# Reshaping a nanobody against PhnP

The surface this nanobody covers on PhnP, a bacterial phosphonate metabolism protein, is a patch of beta strands and neighboring loops, where greasy side chains lie beside charged ones and exposed backbone.

Target sequence: MRLTLLGTGNAAQVPVYNCGCPACALARVNKHLRRGPCCALLECGASRWLIDAGLTDLAERFPPGALDGILLTHYHADHAQGLLHLRWGTGLRIPVLAPADPEGLADLHKHPGILDFSTTLDALQPVQLGDLRVTPLPLRHSRPTFGYLLEYGARRMAYLTDTVGLSPDTQAALHGTTINVLVLDCTHPPAEEQPRNHNDLTRALDIVRTLRPRRTVLTHIGHAFDAWLMRHHASGAAIPALPPGVTVGLDGDSIALHPDTAC

Starting nanobody: QVQLQESGGGLVQAGGSLRLSCAASGSISRFYKSGWYRQAPGKQRELLASIYNAGIRIYADSVKDRFTISRDNAKNTVYLQINSLKPEDTAVYYCNSDILLSGNTTEDYWGQGTQVTVSS

In silico complex, binder last:
């Protein structure tokens, strides 16, 4: 099982349009520091699944037949807007599995084109995707939102975006479960009070302590968190707020869990 | 022209098993999605299981642990294994297949159905 982080930013991305902060300024001149909309490619055996579709160049990235389907976390534009172009394709159908949300995004449900929205996911009800077992995990966000527990043999990855904190149902479902890799929303630098819709670093690390994953990769990164990381790195200290096994993802990062060793 | 034909129905005692088959014939270009449905007298047709070309399998909660959908692409045949049968499983069982046509359209094909009767 392999997960490639295609986008690691929030709705504003990095650089933020016309933002002069040190993180945005550096990202304008260093392509590897830029962050697209939060999105990942999941590969397991011959299966290829896109998690979220906020990137606007999906047709260029994925030739016809390159994707078996799309898992949406939710219908916010930065997670689904790439579908507005992709639906106009021809000669194939693409299943889109998502939480039930009658609003959807724009007119996608009225004019789905090649996209098949006919199957919605139910919270905590697993779906078999080839050899991969996928369990939708309800998250705490302003729209109906699922994270995903991804299981291949004894290997487990939890993909938890977008959220602030951890819903009781998701905490109960993951209790006592060995999680090899946690991919977790961490939009904001450490904050005293809980943010409205996304984790700050303090809440993200509380989730890490609760779930005790073997490895954590933070994603859905905002420019203020990147700027905060730059300040702490420039002080000559290690990043003291990141415990061992916790890293911040970058666009293009790849995470492999070998099957049976590995997927 | 595609035609779907179900087989494997019949009379079975409670606790028994059957394997239903849905064979497709005719000019078949590409299947996208196939499903099994049932309809008891006086009731609405109920979706039991779906299988996508990519190997996605989805089951209704009522049959999740007893029924298994599978597909043999070489034979153009979709199967439904129905185990631990109960009298309430008595119905006509139908297969459906969505076949991808040129462009972004599909066309639905339905079989004529096969009767499953479960005696107590």
């Amino acid at each position: 099982m392999r997960l490639t982080l295609l986008g690691t930013g929030n709705a504003a991305q990095v650089p933020v349009y016309n933002c002069g902060c040190p993180a945005c300024a550096l990202a304008r001149v260093n392509k590897h520091l830029r962050r697209g909309p939060c999105c990942a490619l999941l590969e397991c055996g011959a299966s290829r699944w896109l998690i979220d579709a906020g990137l606007t160049d999906l047709a260029e990235r994925f030739p016809p037949g390159a994707l078996d389907g799309i898992l949406l976390t939710h219908y916010h534009a930065d997670h689904a807007q790439g579908l507005l172009h992709l639906r106009w394709g021809t000669g194939l159908r693409i299943p889109v599995l998502a939480p039930a949300d009658p609003e959807g995004l724009a007119d996608l449900h009225k004019h789905p084109g090649i996209l098949d929205f006919s199957t919605t996911l139910d919270a905590l009800q697993p779906v078999q995707l080839g050899d991969l077992r996928v369990t939708p995990l309800p998250l705490r966000h302003s729209r109906p939102t699922f994270g995903y527990l991804l299981e291949y043999g004894a290997r487990r990855m939890a993909y938890l975006t977008d959220t602030v904190g951890l819903s009781p149902d998701t905490q109960a479902a993951l209790h006592g479960t060995t999680i090899n890799v946690l991919v977790l929303d961490c939009t904001h630098p450490p904050a005293e009070e809980q943010p409205r819709n996304h984790n700050d670093l303090t809440r993200a690390l509380d989730i890490v302590r609760t779930l005790r994953p073997r490895r954590t990769v933070l994603t859905h990164i905002g420019h203020a968190f990147d700027a905060w990381l730059m300040r702490h790195h420039a002080s000559g200290a290690a990043i003291p707020a990141l415990p061992p096994g916790v890293t911040v993802g970058l666009d293009g990062d790849s995470i492999a869990l070998h099957p049976d060793t590995a997927c | 022209q595609v035609q779907l034909q179900e087989s494997g129905g019949g009379l079975v005692q409670a606790g028994g098993s059957l394997r239903l088959s849905c064979a497709a014939s005719g000019s078949i270009s590409r299947f996208y999605k196939s499903g099994w449905y049932r309809q008891a007298p006086g009731k609405q047709r109920e979706l039991l299981a779906s299988i996508y070309n990519a190997g996605i399998r989805i089951y209704a909660d009522s049959v999740k642990d007893r029924f298994t959908i599978s597909r043999d692409n070489a034979k153009n045949t979709v199967y439904l294994q129905i185990n631990s049968l109960k009298p309430e499983d008595t119905a006509v069982y139908y297969c459906n297949s969505d076949i991808l046509l040129s462009g972004n359209t599909t066309e639905d094909y339905w079989g004529q159905g096969t009767q499953v009767t479960v005696s107590s």

Nothing here is measured in a lab: both the structures and the verdict on each change are computed. Residues are numbered sequentially along each chain, not by an antibody scheme. Each design modifies the best one so far, the working design.

## 1. What do Y32H, I56L, G103R and N104T do together?

Result: The nanobody is predicted to bind more weakly. In the starting design, CDR1's Tyr32 lies against the target's Arg93, Pro95 and Asp116, and CDR2's Ile56 against Trp49, Pro95 and Leu129. CDR3's Gly103 and Asn104 meet target Gly91 and Ile114, respectively. The variant has no reliable placement, so no single change can be blamed.

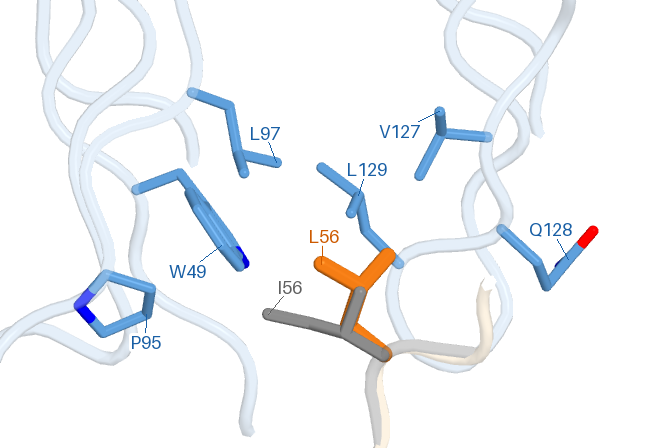
I56L overlaid on the earlier pose near Trp49, Pro95 and Leu129, with the old side chain gray, the new one orange and target residues blue. These views use one predicted model apiece and draw its polar contacts as dashes; the text goes by what most predictions agree on, which may be fewer bonds.

## 2. What happens with G55R?

Result: Predicted binding stays about the same, and the change is not kept. CDR2's Gly55 only grazes the target's Gln128 and Gly130, whereas arginine forms a salt bridge with Asp68. Losses elsewhere may cancel that gain: binder Ala54 leaves Asp68, and framework Lys64 loses its hydrogen bond to target Gln125.

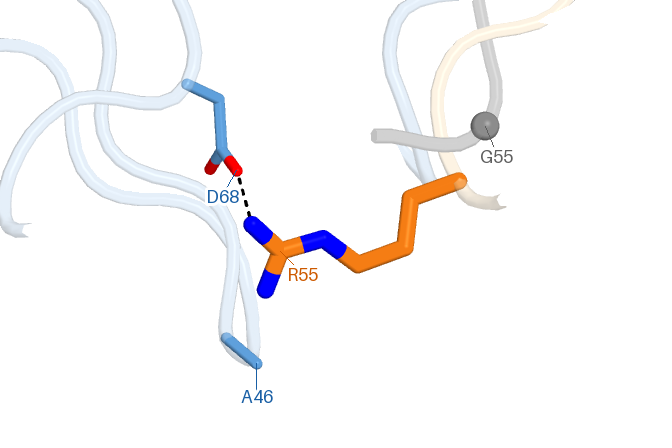
G55R with the target's Ala46 and Asp68.

## 3. How do Y32G, Y52R, A54S and G103S fare?

Result: Weaker binding is predicted, with no dependable pose. The binder's Tyr32 and Tyr52 (CDR2) normally both touch target Pro95 and hydrogen-bond to Asp116 and Thr119, respectively. Removing both rings plausibly costs that support, though the changes at Ala54 and Gly103 could also contribute.

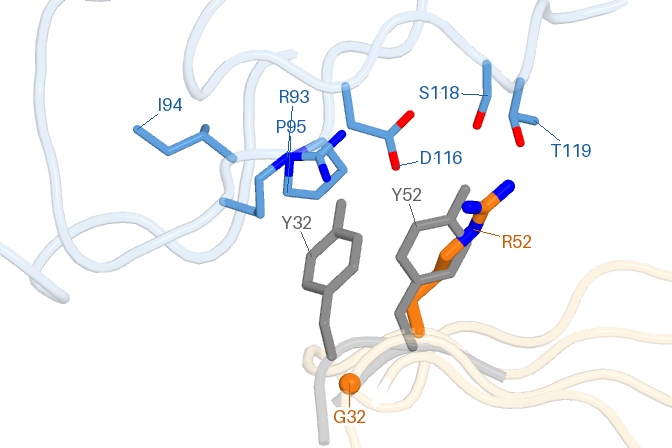
Y52R and Y32G overlaid on the earlier pose, near Pro95, Asp116 and Thr119.

## 4. What about I58V with N104I?

Result: This pair is expected to bind more weakly. Valine shortens the CDR2 side chain resting on target Thr119, while isoleucine replaces a polar amide beside target Ile114. Without a trustworthy pose, the cause stays open.

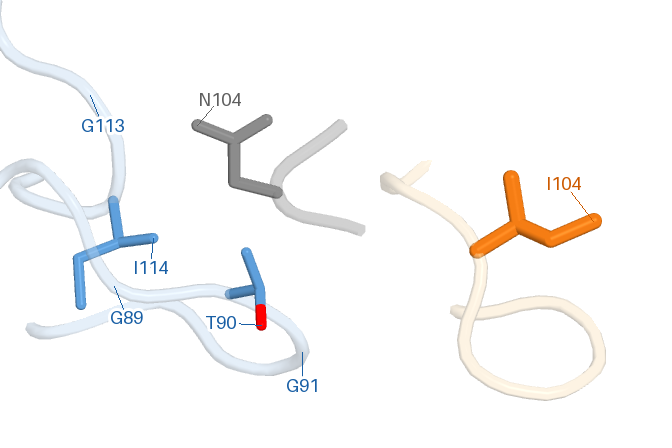
N104I overlaid on the earlier pose, near Thr90, Gly113 and Ile114.

## 5. Where do Y52Q, R57E, L100T and G103R lead?

Result: Predicted binding weakens, and the placement becomes uncertain. The binder gives up Tyr52's ring and the greasy contact between CDR3's Leu100 and target Leu92. Arg57 and Gly103 bond to target Gln128 and Gly91 through their backbones, so replacing them could matter indirectly, through charge or loop shape.

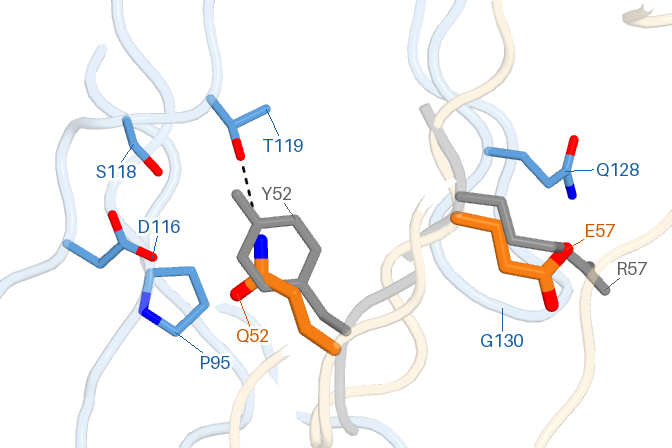
Y52Q and R57E with Pro95, Thr119 and Gln128.

## 6. What does Y52H do alone?

Result: The variant is predicted to bind more weakly and finds no convincing pose. Histidine is aromatic, but shorter and more polar than tyrosine. It probably cannot both cover the target's Pro95 and reach Thr119 for a hydrogen bond.

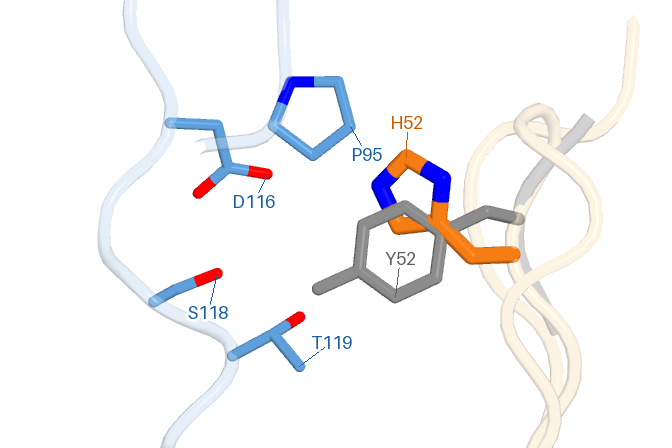
Y52H with Pro95, Asp116, Ser118 and Thr119.

## 7. How does CDR3 respond to N104P and T106V?

Result: The prediction is weaker binding, with no settled pose. Proline constrains the backbone where the binder's Asn104 meets target Ile114. Valine resembles Thr106 in shape but lacks the hydroxyl for its hydrogen bond to target Arg93. Either could be responsible.

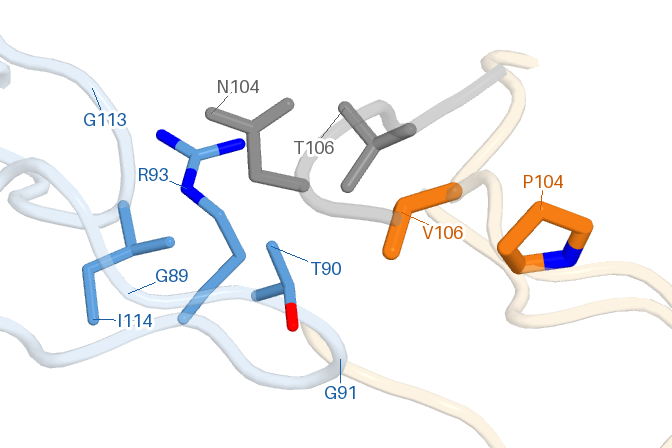
N104P and T106V overlaid on the earlier pose, near Arg93 and Ile114.

## 8. What comes of A54G with I58F?

Result: Modelled binding is weaker, and the pose is unreliable. Glycine removes the methyl group touching target Asp68, while phenylalanine brings a bulky ring to the contact with Thr119. Crowding is possible, but the pair does not separate the two effects.

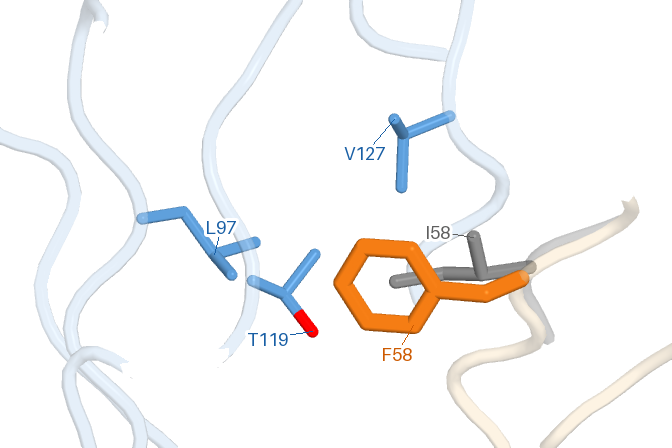
I58F overlaid on the earlier pose, near Leu97, Thr119 and Val127.

## 9. What follows from Y32F, A54G, L100P and G103L?

Result: The combination is predicted to bind more weakly, with no clear placement. Phenylalanine lacks the hydroxyl that Tyr32 offers target Asp116. Proline and leucine may also distort CDR3 where it meets the target's Gly91 and Leu92. Ala54's loss cannot be judged separately.

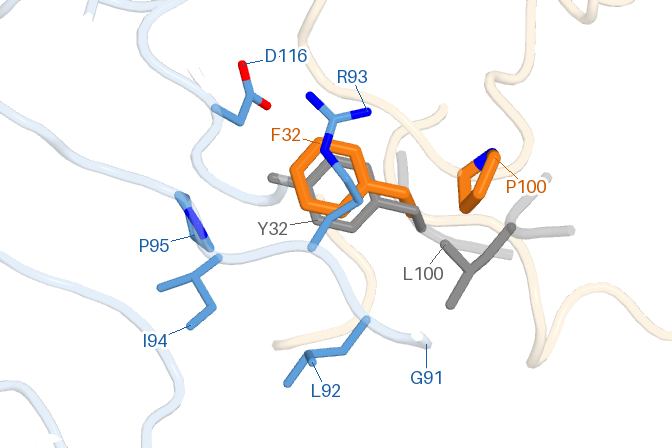
Y32F and L100P overlaid on the earlier pose, near Leu92, Pro95 and Asp116.

## 10. What do I56L and L100I do as a pair?

Result: The nanobody is predicted to bind more tightly, and this becomes the working design. Leu56 keeps the target's Trp49 and Leu129 and trades Pro95 for Leu97 and Val127. Ile100 touches Gly91 and Arg93 as well as Leu92, and binder Asn104 gains contact with target Thr90.

Both changes move a branch point while staying hydrophobic, which suggests a better shape match, though neither earns the credit alone. I56L also appears in design 1, where its companions may have been the problem.

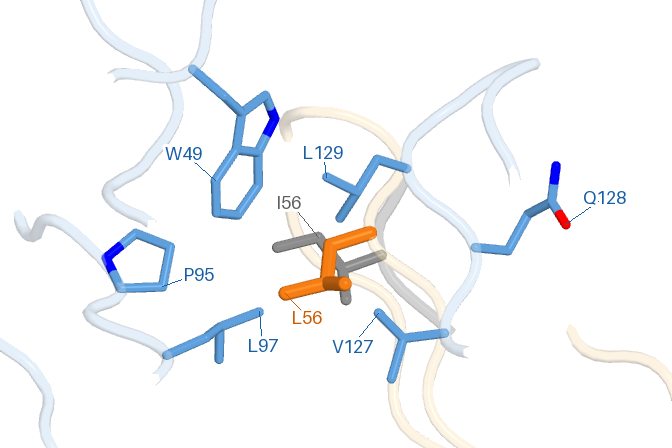
I56L with Trp49, Pro95, Leu97, Val127 and Leu129.

## 11. What is the effect of R30K?

Result: Predicted binding is essentially unchanged, so Arg30 stays. This CDR1 arginine hydrogen-bonds to the backbone of target Gly91, while lysine makes no lasting contact. That bond seems to contribute little here.

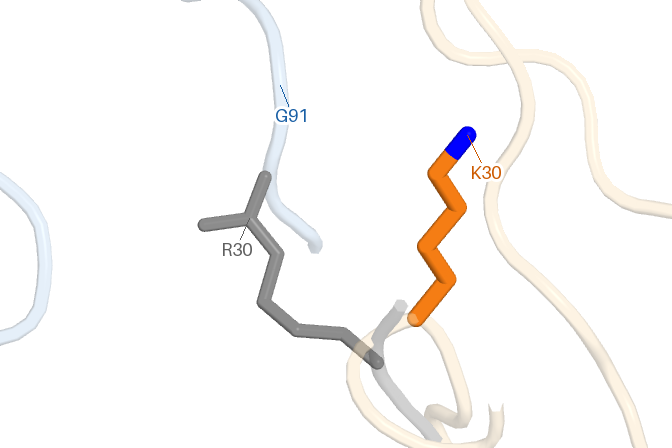
R30K with the target's Gly91.

## 12. How do Y32H, Y52W, L56R and I58T play out?

Result: Much weaker binding is predicted, with no credible pose. Arginine puts a charge where Leu56 sits among the target's greasy Trp49, Leu97, Val127 and Leu129, a likely mismatch. Both tyrosines and the Ile58 contact with target Thr119 change too, so the blame may be shared.

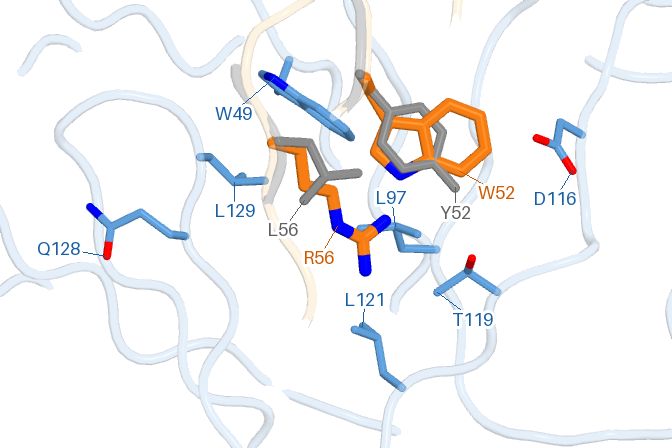
L56R and Y52W overlaid on the earlier pose, near Trp49, Leu97, Thr119 and Leu129.

## 13. What does A54G do alone?

Result: It is predicted to bind more tightly and joins the working design. Alanine rests against target Asp68, whereas glycine only brushes Ser47, Trp49 and Asp68. Binder Asn104 shifts from target Thr90 to Ile114.

These contacts do not readily explain the gain; glycine may let CDR2 turn more comfortably. Designs 8 and 9 also carry A54G, so their other changes or their earlier background presumably mask its benefit.

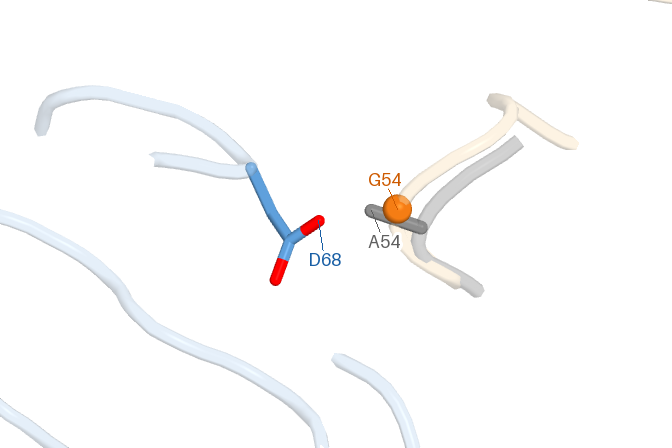
A54G with the target's Asp68.

## 14. What happens with G55S, I58L, N104R and T105D?

Result: Tighter binding is predicted, and all four are carried forward. Ser55 keeps glycine's backbone bond to target Gly130, adds hydrogen bonds to Ser47 and Trp49, and touches Asp68. Leu58 still meets Thr119, Arg104 still meets Gly113 and Ile114, and position 105 remains without a steady contact.

Elsewhere, binder Asn53 now rests against target Asp68 and bonds to its backbone, and binder Arg30 reaches Leu92. Serine's small polar side chain is an appealing explanation, but it is not tested alone.

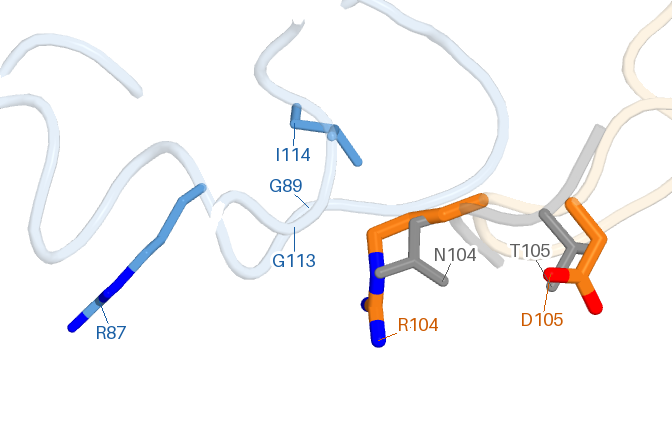
N104R and T105D with Arg87, Gly89, Gly113 and Ile114.

## 15. Where do S55R and D98E lead?

Result: The variant is predicted to bind more weakly and is set aside. Arg55 forms a salt bridge with target Asp68, and Glu98 in CDR3 forms one with Arg93, where aspartate had no steady contact. However, Ser55's bonds to Ser47 and Trp49 disappear, as do the binder's Asn53 contacts with Asp68 and Arg30 contact with Leu92. As in design 2, new charge pairing seems to come at the expense of other contacts.

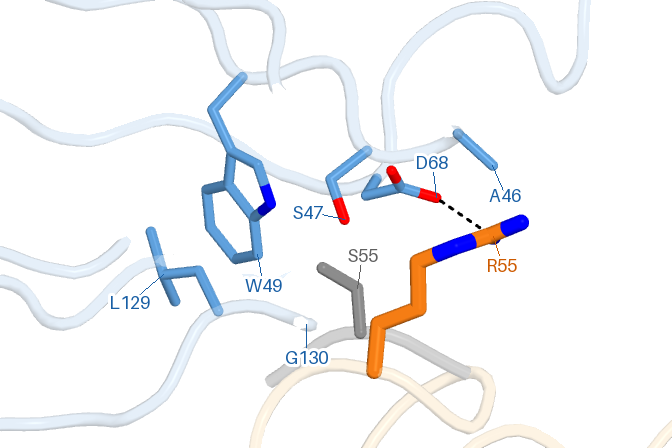
S55R with Ser47, Trp49, Asp68 and Gly130.

## What this target wants from a binder

Design 14 is the overall best, carrying A54G, G55S, I56L, I58L, L100I, N104R and T105D. It is predicted to bind much more tightly than the start, with moderate confidence in the modelled interface.

Final nanobody: QVQLQESGGGLVQAGGSLRLSCAASGSISRFYKSGWYRQAPGKQRELLASIYNGSLRLYADSVKDRFTISRDNAKNTVYLQINSLKPEDTAVYYCNSDIILSGRDTEDYWGQGTQVTVSS

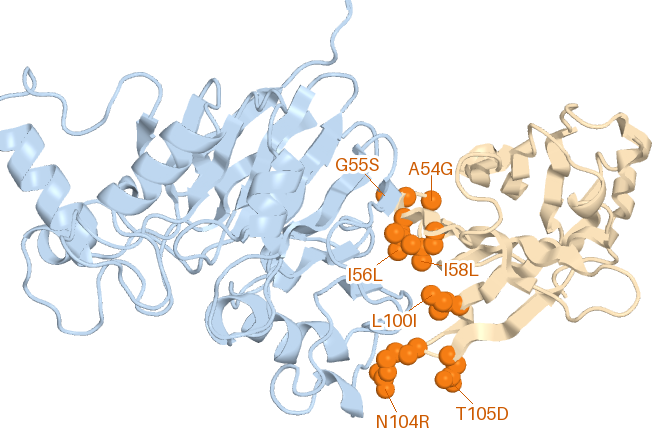
The final complex, with the target pale blue, the binder pale orange and side chains that differ from the start as orange spheres.

The predictions favor aliphatic side chains at three binder positions: Leu56 against the target's Trp49, Leu97 and Leu129, Leu58 against Thr119, and Ile100 along Gly91 to Arg93. Near target Asp68 they favor small residues, with glycine at 54 and a hydrogen-bonding serine at 55, beside Asn53.

The best design also keeps Tyr32 against target Arg93, Pro95 and Asp116, places Arg104 by Ile114, and ties binder residues 55, 57 and 103 to the target's backbone. Every design replacing Tyr32 or Gly103 is predicted to bind more weakly, though always alongside other changes. Tyrosine is favored over histidine at 52 in the starting design, even though it is not among the final model's main contacts.

The predictions argue against replacing those tyrosines and, more tentatively, against a charge at 56 or proline at 100 or 104. They do not reward salt bridges that displace existing close contacts.